Researcher: This site on a bacterial cupin type-2 domain-containing protein mixes hydrophobic side chains with charged ones, so a binder must cover greasy surface while accommodating the charges around it. Ours is an antibody Fv.

The target sequence is: MVSETRLFPVADFIQPSEDLPIRSVVLETPESVIVVWYVNPGQEIAAHVHPYGQDTWTILSGTADYFQGNGIVSRIKTNDIAVAKPNQVHGARTVGNSPFIFVSVVAPGGAGYALADK

The starting Fv is: VH: QVELVQSGAEVKKPGESLKISCKGSGYTLEDPAFGWVRQAPGKGLEWMGEIRLDKLKTEYSPSFQGQVTISADKSISTAYLQWSSLKASDTAMYYCARVVYLYFQFEYWGQGTLVTVSS VL: DIALTQPASVSGSPGQSITISCTGTSSDLRNLNFLSWYQQHPGKAPKLMIYEARQLMSGVSNRFSGSKSGNTASLTISGLQAEDEADYYCSSYVPKEKIFVFGGGTKLTVL

In silico complex, binder last:
Amino acid sequence: MVSETRLFPVADFIQPSEDLPIRSVVLETPESVIVVWYVNPGQEIAAHVHPYGQDTWTILSGTADYFQGNGIVSRIKTNDIAVAKPNQVHGARTVGNSPFIFVSVVAPGGAGYALADK
Amino acid sequence: QVELVQSGAEVKKPGESLKISCKGSGYTLEDPAFGWVRQAPGKGLEWMGEIRLDKLKTEYSPSFQGQVTISADKSISTAYLQWSSLKASDTAMYYCARVVYLYFQFEYWGQGTLVTVSS
Amino acid sequence: DIALTQPASVSGSPGQSITISCTGTSSDLRNLNFLSWYQQHPGKAPKLMIYEARQLMSGVSNRFSGSKSGNTASLTISGLQAEDEADYYCSSYVPKEKIFVFGGGTKLTVL
Repeated sequence: MVSETRLFPVADFIQPSEDLPIRSVVLETPESVIVVWYVNPGQEIAAHVHPYGQDTWTILSGTADYFQGNGIVSRIKTNDIAVAKPNQVHGARTVGNSPFIFVSVVAPGGAGYALADK
Repeated sequence: QVELVQSGAEVKKPGESLKISCKGSGYTLEDPAFGWVRQAPGKGLEWMGEIRLDKLKTEYSPSFQGQVTISADKSISTAYLQWSSLKASDTAMYYCARVVYLYFQFEYWGQGTLVTVSS
Repeated sequence: DIALTQPASVSGSPGQSITISCTGTSSDLRNLNFLSWYQQHPGKAPKLMIYEARQLMSGVSNRFSGSKSGNTASLTISGLQAEDEADYYCSSYVPKEKIFVFGGGTKLTVL
């Protein structure tokens, strides 16, 4: 009997990149998509929306400028939770000299996307 | 809306140079990246390379490295594909496409530029 | 050798379902999280249908669906219609090499 994998160490999904951050998918189901992001200094996650879902970020390490659209930017750091409801603009640029690392949960699956202005 | 408009069709002879263009527009083009894709008559799609406008950084497919030059003019949101000496085998449709790095795919495509190289 | 392999052609009758496969030949294409599907009608530019292997692009009919298992992705079209007759391409980014690759393409004929 093969048991379902239910524990996913974040370290196994960290994908550092020298140029552009990598969307590292942990698990995808109809209920949600779980992603780990590792965003080096000088890197950015482009501002975007999910028309049909919510994107919830839990910040594990580091600091970033969190884009909210219409020029609204808030500092986000370790232990913060950020929520982008359907059609709410979100993105980030890493601040400081340390990587910005977080877990993103987009729910439901099939939430779609569109690029947006910061 | 994001739109990619390419320069018109070209008819050339072997040995001639050529530079074709792709102009992007739309408010969602912050730090755009343009990919170039070749399609020979009756054949499939082939990725040639890309340019990112923030640092004018290029990447080339190994199959096209040294065969073409990809460049851009950031001030007018335009990418270019050029040959110093065309060959008959360069006859193809050439598409530009906007690369979306959130998911590493080609969301927006230009209408294509047909290049015909014949004696 | 990094490649995506597709069947050259598939066919089906109106109302039926068909599946087009796309198989990666390298360990760099093992999980296919960067895989996308494109539809191309004759004389037209390709159109993005599916991204991240399974995610339906906005405005695309839910008759189209994507799946994956191991190093193989599949595009399934249910309720086949005449306008689905086109060429279909898979594509994937290869992070290690910083390149994109396209499959060879599949011609879908609706009989």

Modeller: Every gain, loss or tie I describe is a computed estimate rather than a measurement, as is every structure. HC and LC mark the binder's heavy and light chain residues, and unmarked residues are the target's. Numbering runs sequentially along each chain, not by an antibody scheme.

Researcher: Would the binder hold the target more firmly with LC F100Y?

Modeller: No, far less firmly, the prediction says. LC F100, in CDR-L3, has no consistent target contact, yet tyrosine leaves the complex without a reliable pose. Contacts don't explain this, though the added hydroxyl may disturb the Fv's own packing.

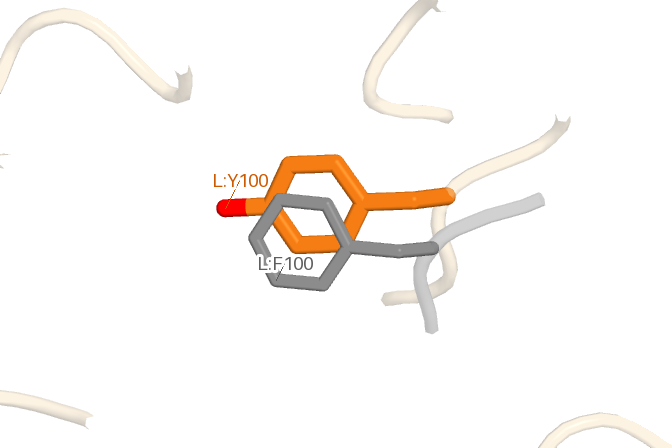
LC F100Y, with the old side chain gray and the new one orange; target residues, blue in these close-ups, are too distant to appear here. Each close-up shows one of several predicted models, with close polar atoms joined by dashes; the text goes by what most predictions agree on, which may be fewer bonds.

Researcher: Is HC F104T likely to harm binding?

Modeller: Yes, the expected harm is large. This CDR-H3 phenylalanine rests against target I22, and with threonine no convincing bound arrangement emerges. A small polar group probably cannot replace the ring's hydrophobic surface.

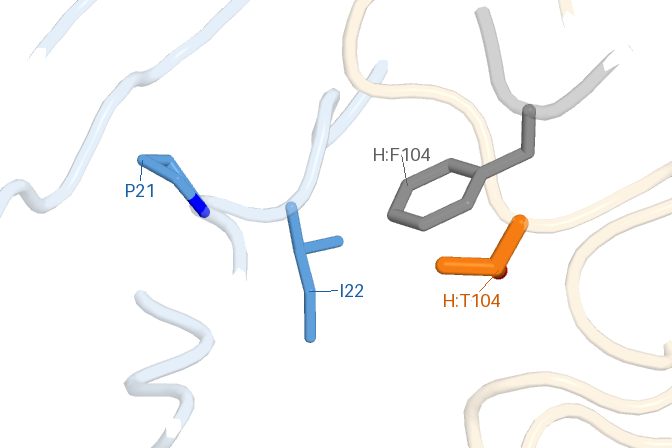
HC F104T beside target P21 and I22.

Researcher: Does binding rise after HC E30T?

Modeller: Yes, predicted binding rises, and this becomes the working design. The CDR-H1 glutamate forms a salt bridge with target K118, which threonine only grazes. The contacts don't explain the gain, but an exposed ion pair may contribute little when water solvates both partners well.

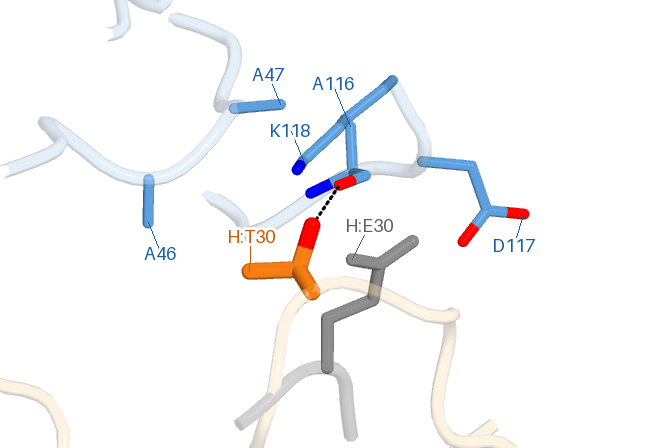
HC E30T with target A46, A47, A116, D117 and K118.

Researcher: Should adding HC V99I make it bind worse than the working design?

Modeller: No, it is predicted to bind better, so the substitution stays. Neither side chain steadily touches the target. Elsewhere, HC L29 gains packing and a backbone hydrogen bond with D117, while LC M57 loses contact with Y113. The larger residue may act indirectly, shifting neighbouring loops from the base of CDR-H3.

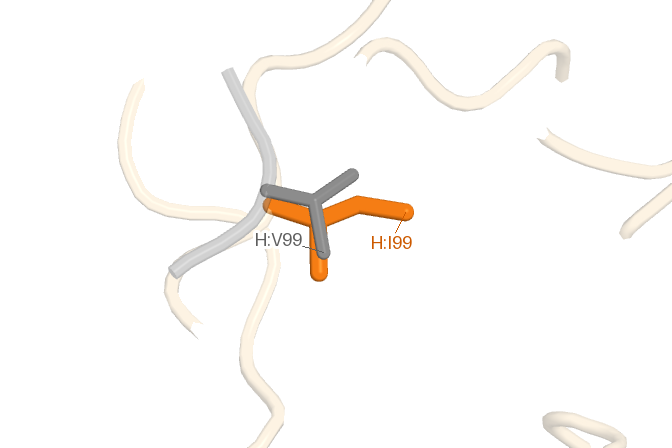
HC V99I, with no target residue near enough to draw.

Researcher: Would HC T28S give a firmer hold?

Modeller: No, the modelled hold is about the same, so threonine stays. It lies against target A116; serine keeps that contact and adds packing and a hydrogen bond with D117. That bond may merely replace one with water.

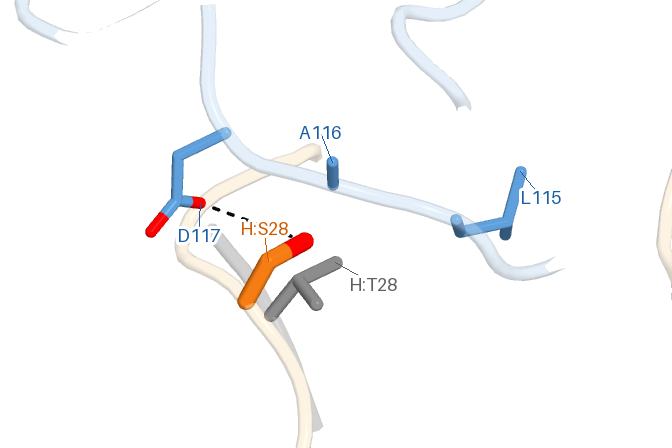
HC T28S near target L115, A116 and D117.

Researcher: Is LC P95G likely to be harmful?

Modeller: Yes, predicted binding is far worse. The CDR-L3 proline sits against target I22, and the glycine design cannot be placed on the target with confidence. Removing the ring plausibly costs both a hydrophobic contact and loop rigidity.

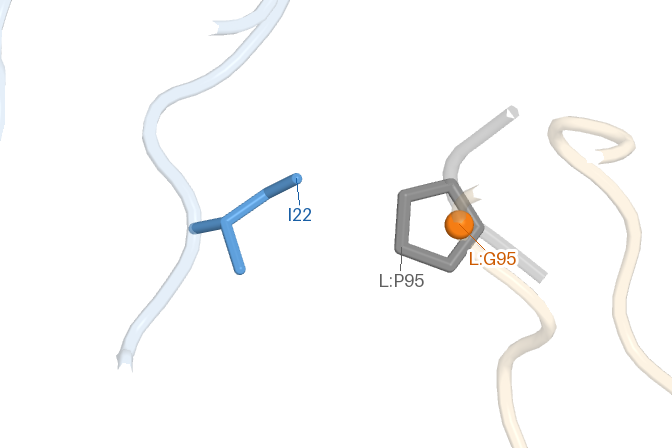
LC P95G next to target I22.

Researcher: Tell me whether binding rises after HC R98K.

Modeller: No, computed binding falls, so arginine remains. Both residues only brush target L115 from the start of CDR-H3. Among several shifts elsewhere, HC L29 loses its backbone hydrogen bond to D117, while HC T30 meets K118 and HC L102 meets W37. These mixed changes give no clear cause.

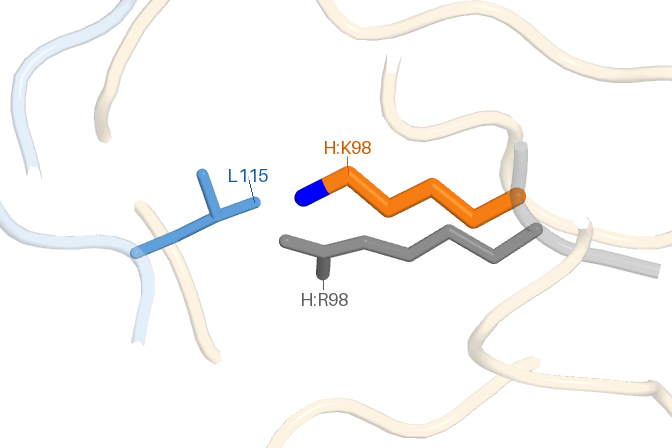
HC R98K with target L115.

Researcher: Should the LC R54N design bind worse than the working design?

Modeller: Yes, it is expected to bind far worse. The CDR-L2 arginine lies against target E28 and forms a salt bridge with it, whereas the shorter, neutral asparagine hardly reaches it. Losing that pairing is the likely cause, although LC E52's packing against R23 and HC L29's hydrogen bond to D117 also disappear.

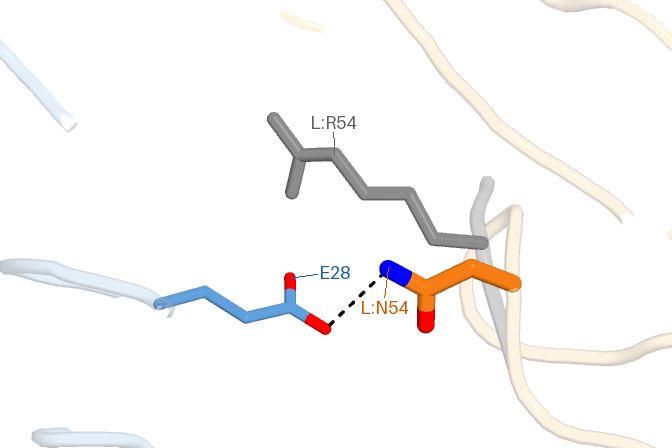
LC R54N beside target E28.

Researcher: With HC Y101F, would the binder hold on more firmly?

Modeller: No, about as firmly as before in the prediction, and tyrosine is retained. Either ring covers target L20 from CDR-H3, suggesting that the hydroxyl adds little. HC L102 also picks up W37, without evident benefit.

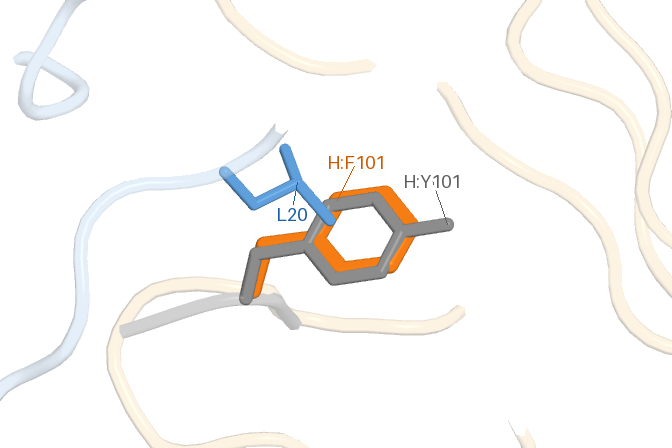
HC Y101F alongside target L20.

Researcher: Is HC Q105I likely to hurt binding?

Modeller: No, it is predicted to help, and it joins the working design. In CDR-H3, glutamine's hydrogen bond to target Y113 gives way to isoleucine packing against that residue. LC M57 regains Y113 and HC L102 gains W37, while HC L29 stops packing against D117. Nonpolar cover seems to suit the tyrosine here, perhaps because HC E107 already offers it a hydrogen bond.

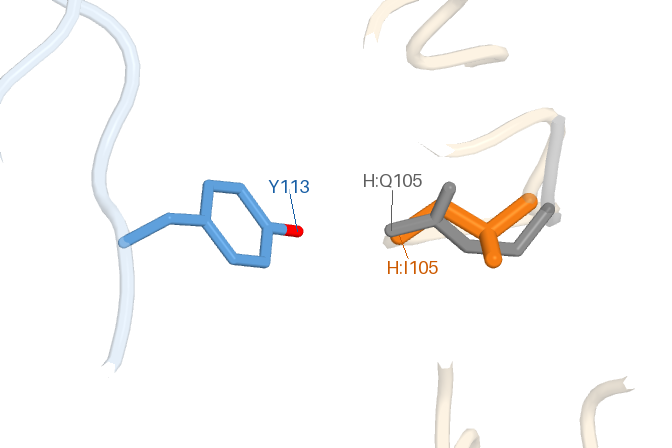
HC Q105I next to target Y113.

Researcher: Does binding go up with HC R98F?

Modeller: No, computed binding stays flat, so arginine is kept. Phenylalanine likewise only skims target L115, while HC T28 gains contact with D117. Since lysine fares worse in the earlier background and an uncharged ring is tolerated here, positive charge seems not to be the deciding property.

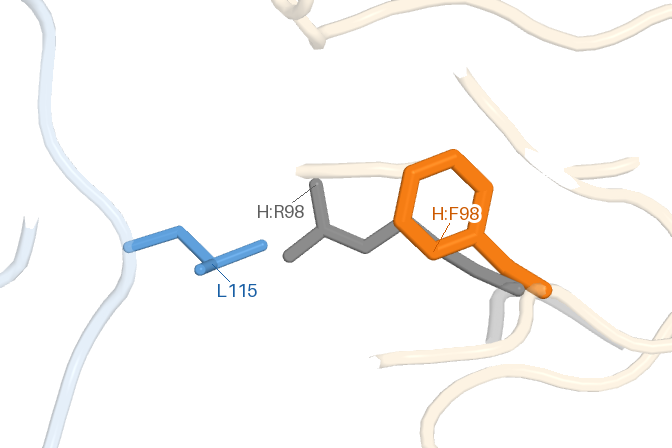
HC R98F near target L115.

Researcher: Should we expect weaker binding from LC Q55S?

Modeller: No, its predicted binding roughly matches the working design, which stands. The CDR-L2 glutamine hydrogen bonds to target E28 and the backbone of G110. Serine loses both bonds and scarcely touches E28, so their net value appears small.

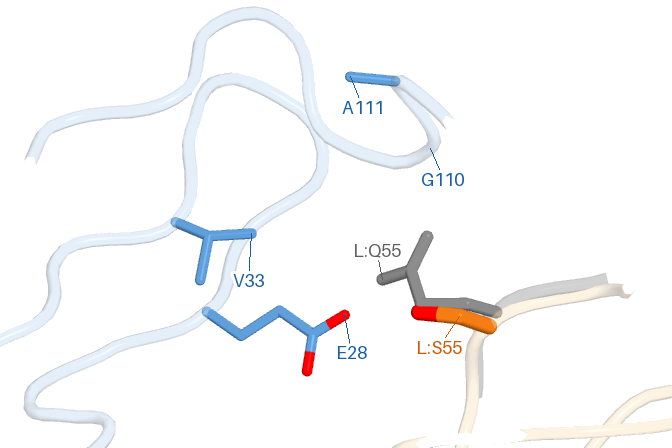
LC Q55S among target E28, V33, G110 and A111.

Researcher: Would HC P32S tighten the hold?

Modeller: No, the modelled hold is much as before, and proline stays. Neither residue makes a lasting target contact, and CDR-H1 apparently tolerates losing this backbone constraint.

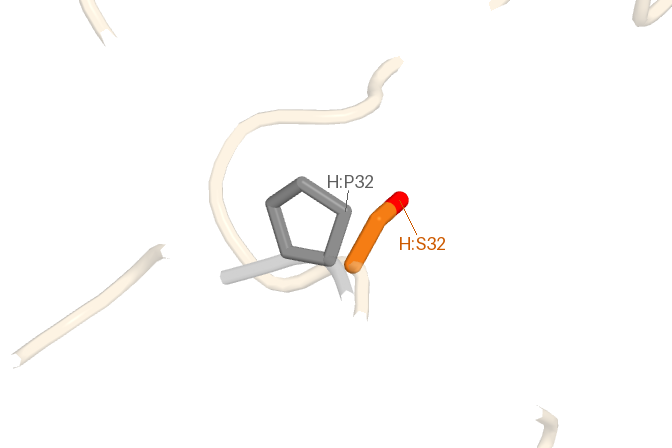
HC P32S, with no target residue close enough to show.

Researcher: Is HC L102D likely to damage binding?

Modeller: Yes, severely, according to the prediction. This CDR-H3 leucine nestles against target W37 and H48, while aspartate yields no trustworthy pose. Burying a carboxylate there would probably sacrifice hydrophobic packing and cost the charge its surrounding water.

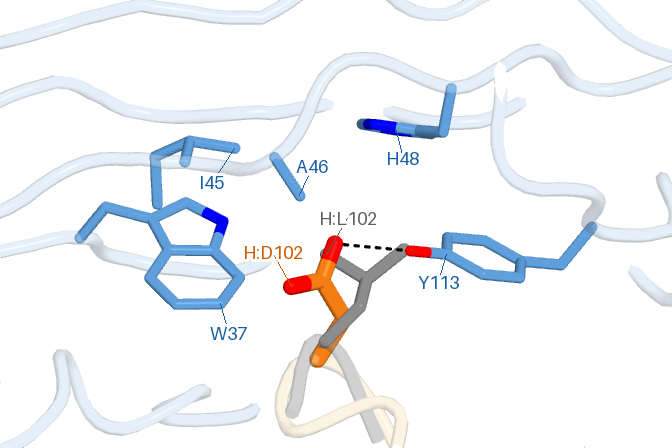
HC L102D with target W37, I45, A46, H48 and Y113.

Researcher: Does binding increase after LC Q55N?

Modeller: No, predicted binding is level, so glutamine remains. Asparagine, one methylene shorter, makes only glancing contact with target E28 and G110. As with serine, glutamine's hydrogen bonds look dispensable.

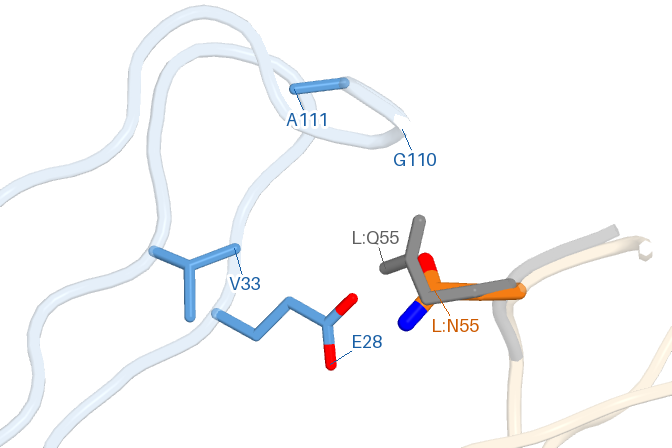
LC Q55N near target E28, V33, G110 and A111.

Researcher: Should HC L29Y bind worse than the working design?

Modeller: No, it is expected to bind about equally, and leucine is kept. Leucine lies against target L115 and A116, with a backbone hydrogen bond to D117, whereas tyrosine makes no persistent contact. The contacts don't explain the tie, though this edge of the interface may simply be forgiving.

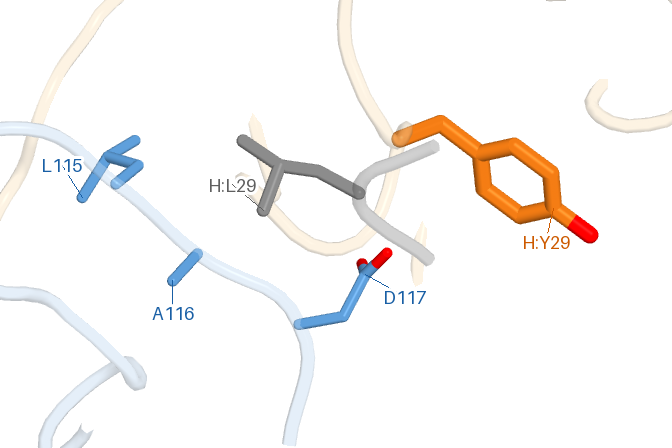
HC L29Y beside target L115, A116 and D117.

Researcher: Which design ranks highest overall?

Modeller: The one carrying HC E30T, HC V99I and HC Q105I. Its predicted binding is far better than the start's, and its interface is modelled with confidence.

Its sequence is: VH: QVELVQSGAEVKKPGESLKISCKGSGYTLTDPAFGWVRQAPGKGLEWMGEIRLDKLKTEYSPSFQGQVTISADKSISTAYLQWSSLKASDTAMYYCARIVYLYFIFEYWGQGTLVTVSS VL: DIALTQPASVSGSPGQSITISCTGTSSDLRNLNFLSWYQQHPGKAPKLMIYEARQLMSGVSNRFSGSKSGNTASLTISGLQAEDEADYYCSSYVPKEKIFVFGGGTKLTVL

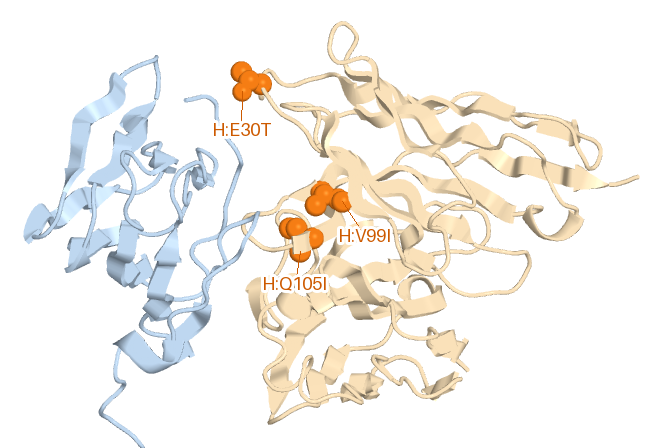
The whole final complex, with the target pale blue, the binder pale orange and side chains that differ from the start as orange spheres.

Researcher: What does this target want from a binder?

Modeller: The predictions favor hydrophobic packing led by CDR-H3: leucine at HC 102 against W37 and H48, phenylalanine at HC 104 against L20 and I22, and isoleucine at HC 105 against Y113. Tyrosine or phenylalanine serves at HC 101, over L20. They also favor LC P95 against I22 and the long, positive LC R54 opposite E28, along with threonine at HC 30 and isoleucine at HC 99, which seem to help indirectly. Salt bridges from HC R52 and HC K57 to D19, LC K98 to E18 and LC E52 to R23 appear in the model, but no substitution tests them.

The predictions argue against small polar or charged replacements at HC 102 and HC 104, glycine at LC 95, asparagine at LC 54, tyrosine at LC 100 and lysine at HC 98. Adding or removing hydrogen bonds at HC 28 or LC 55 makes little computed difference.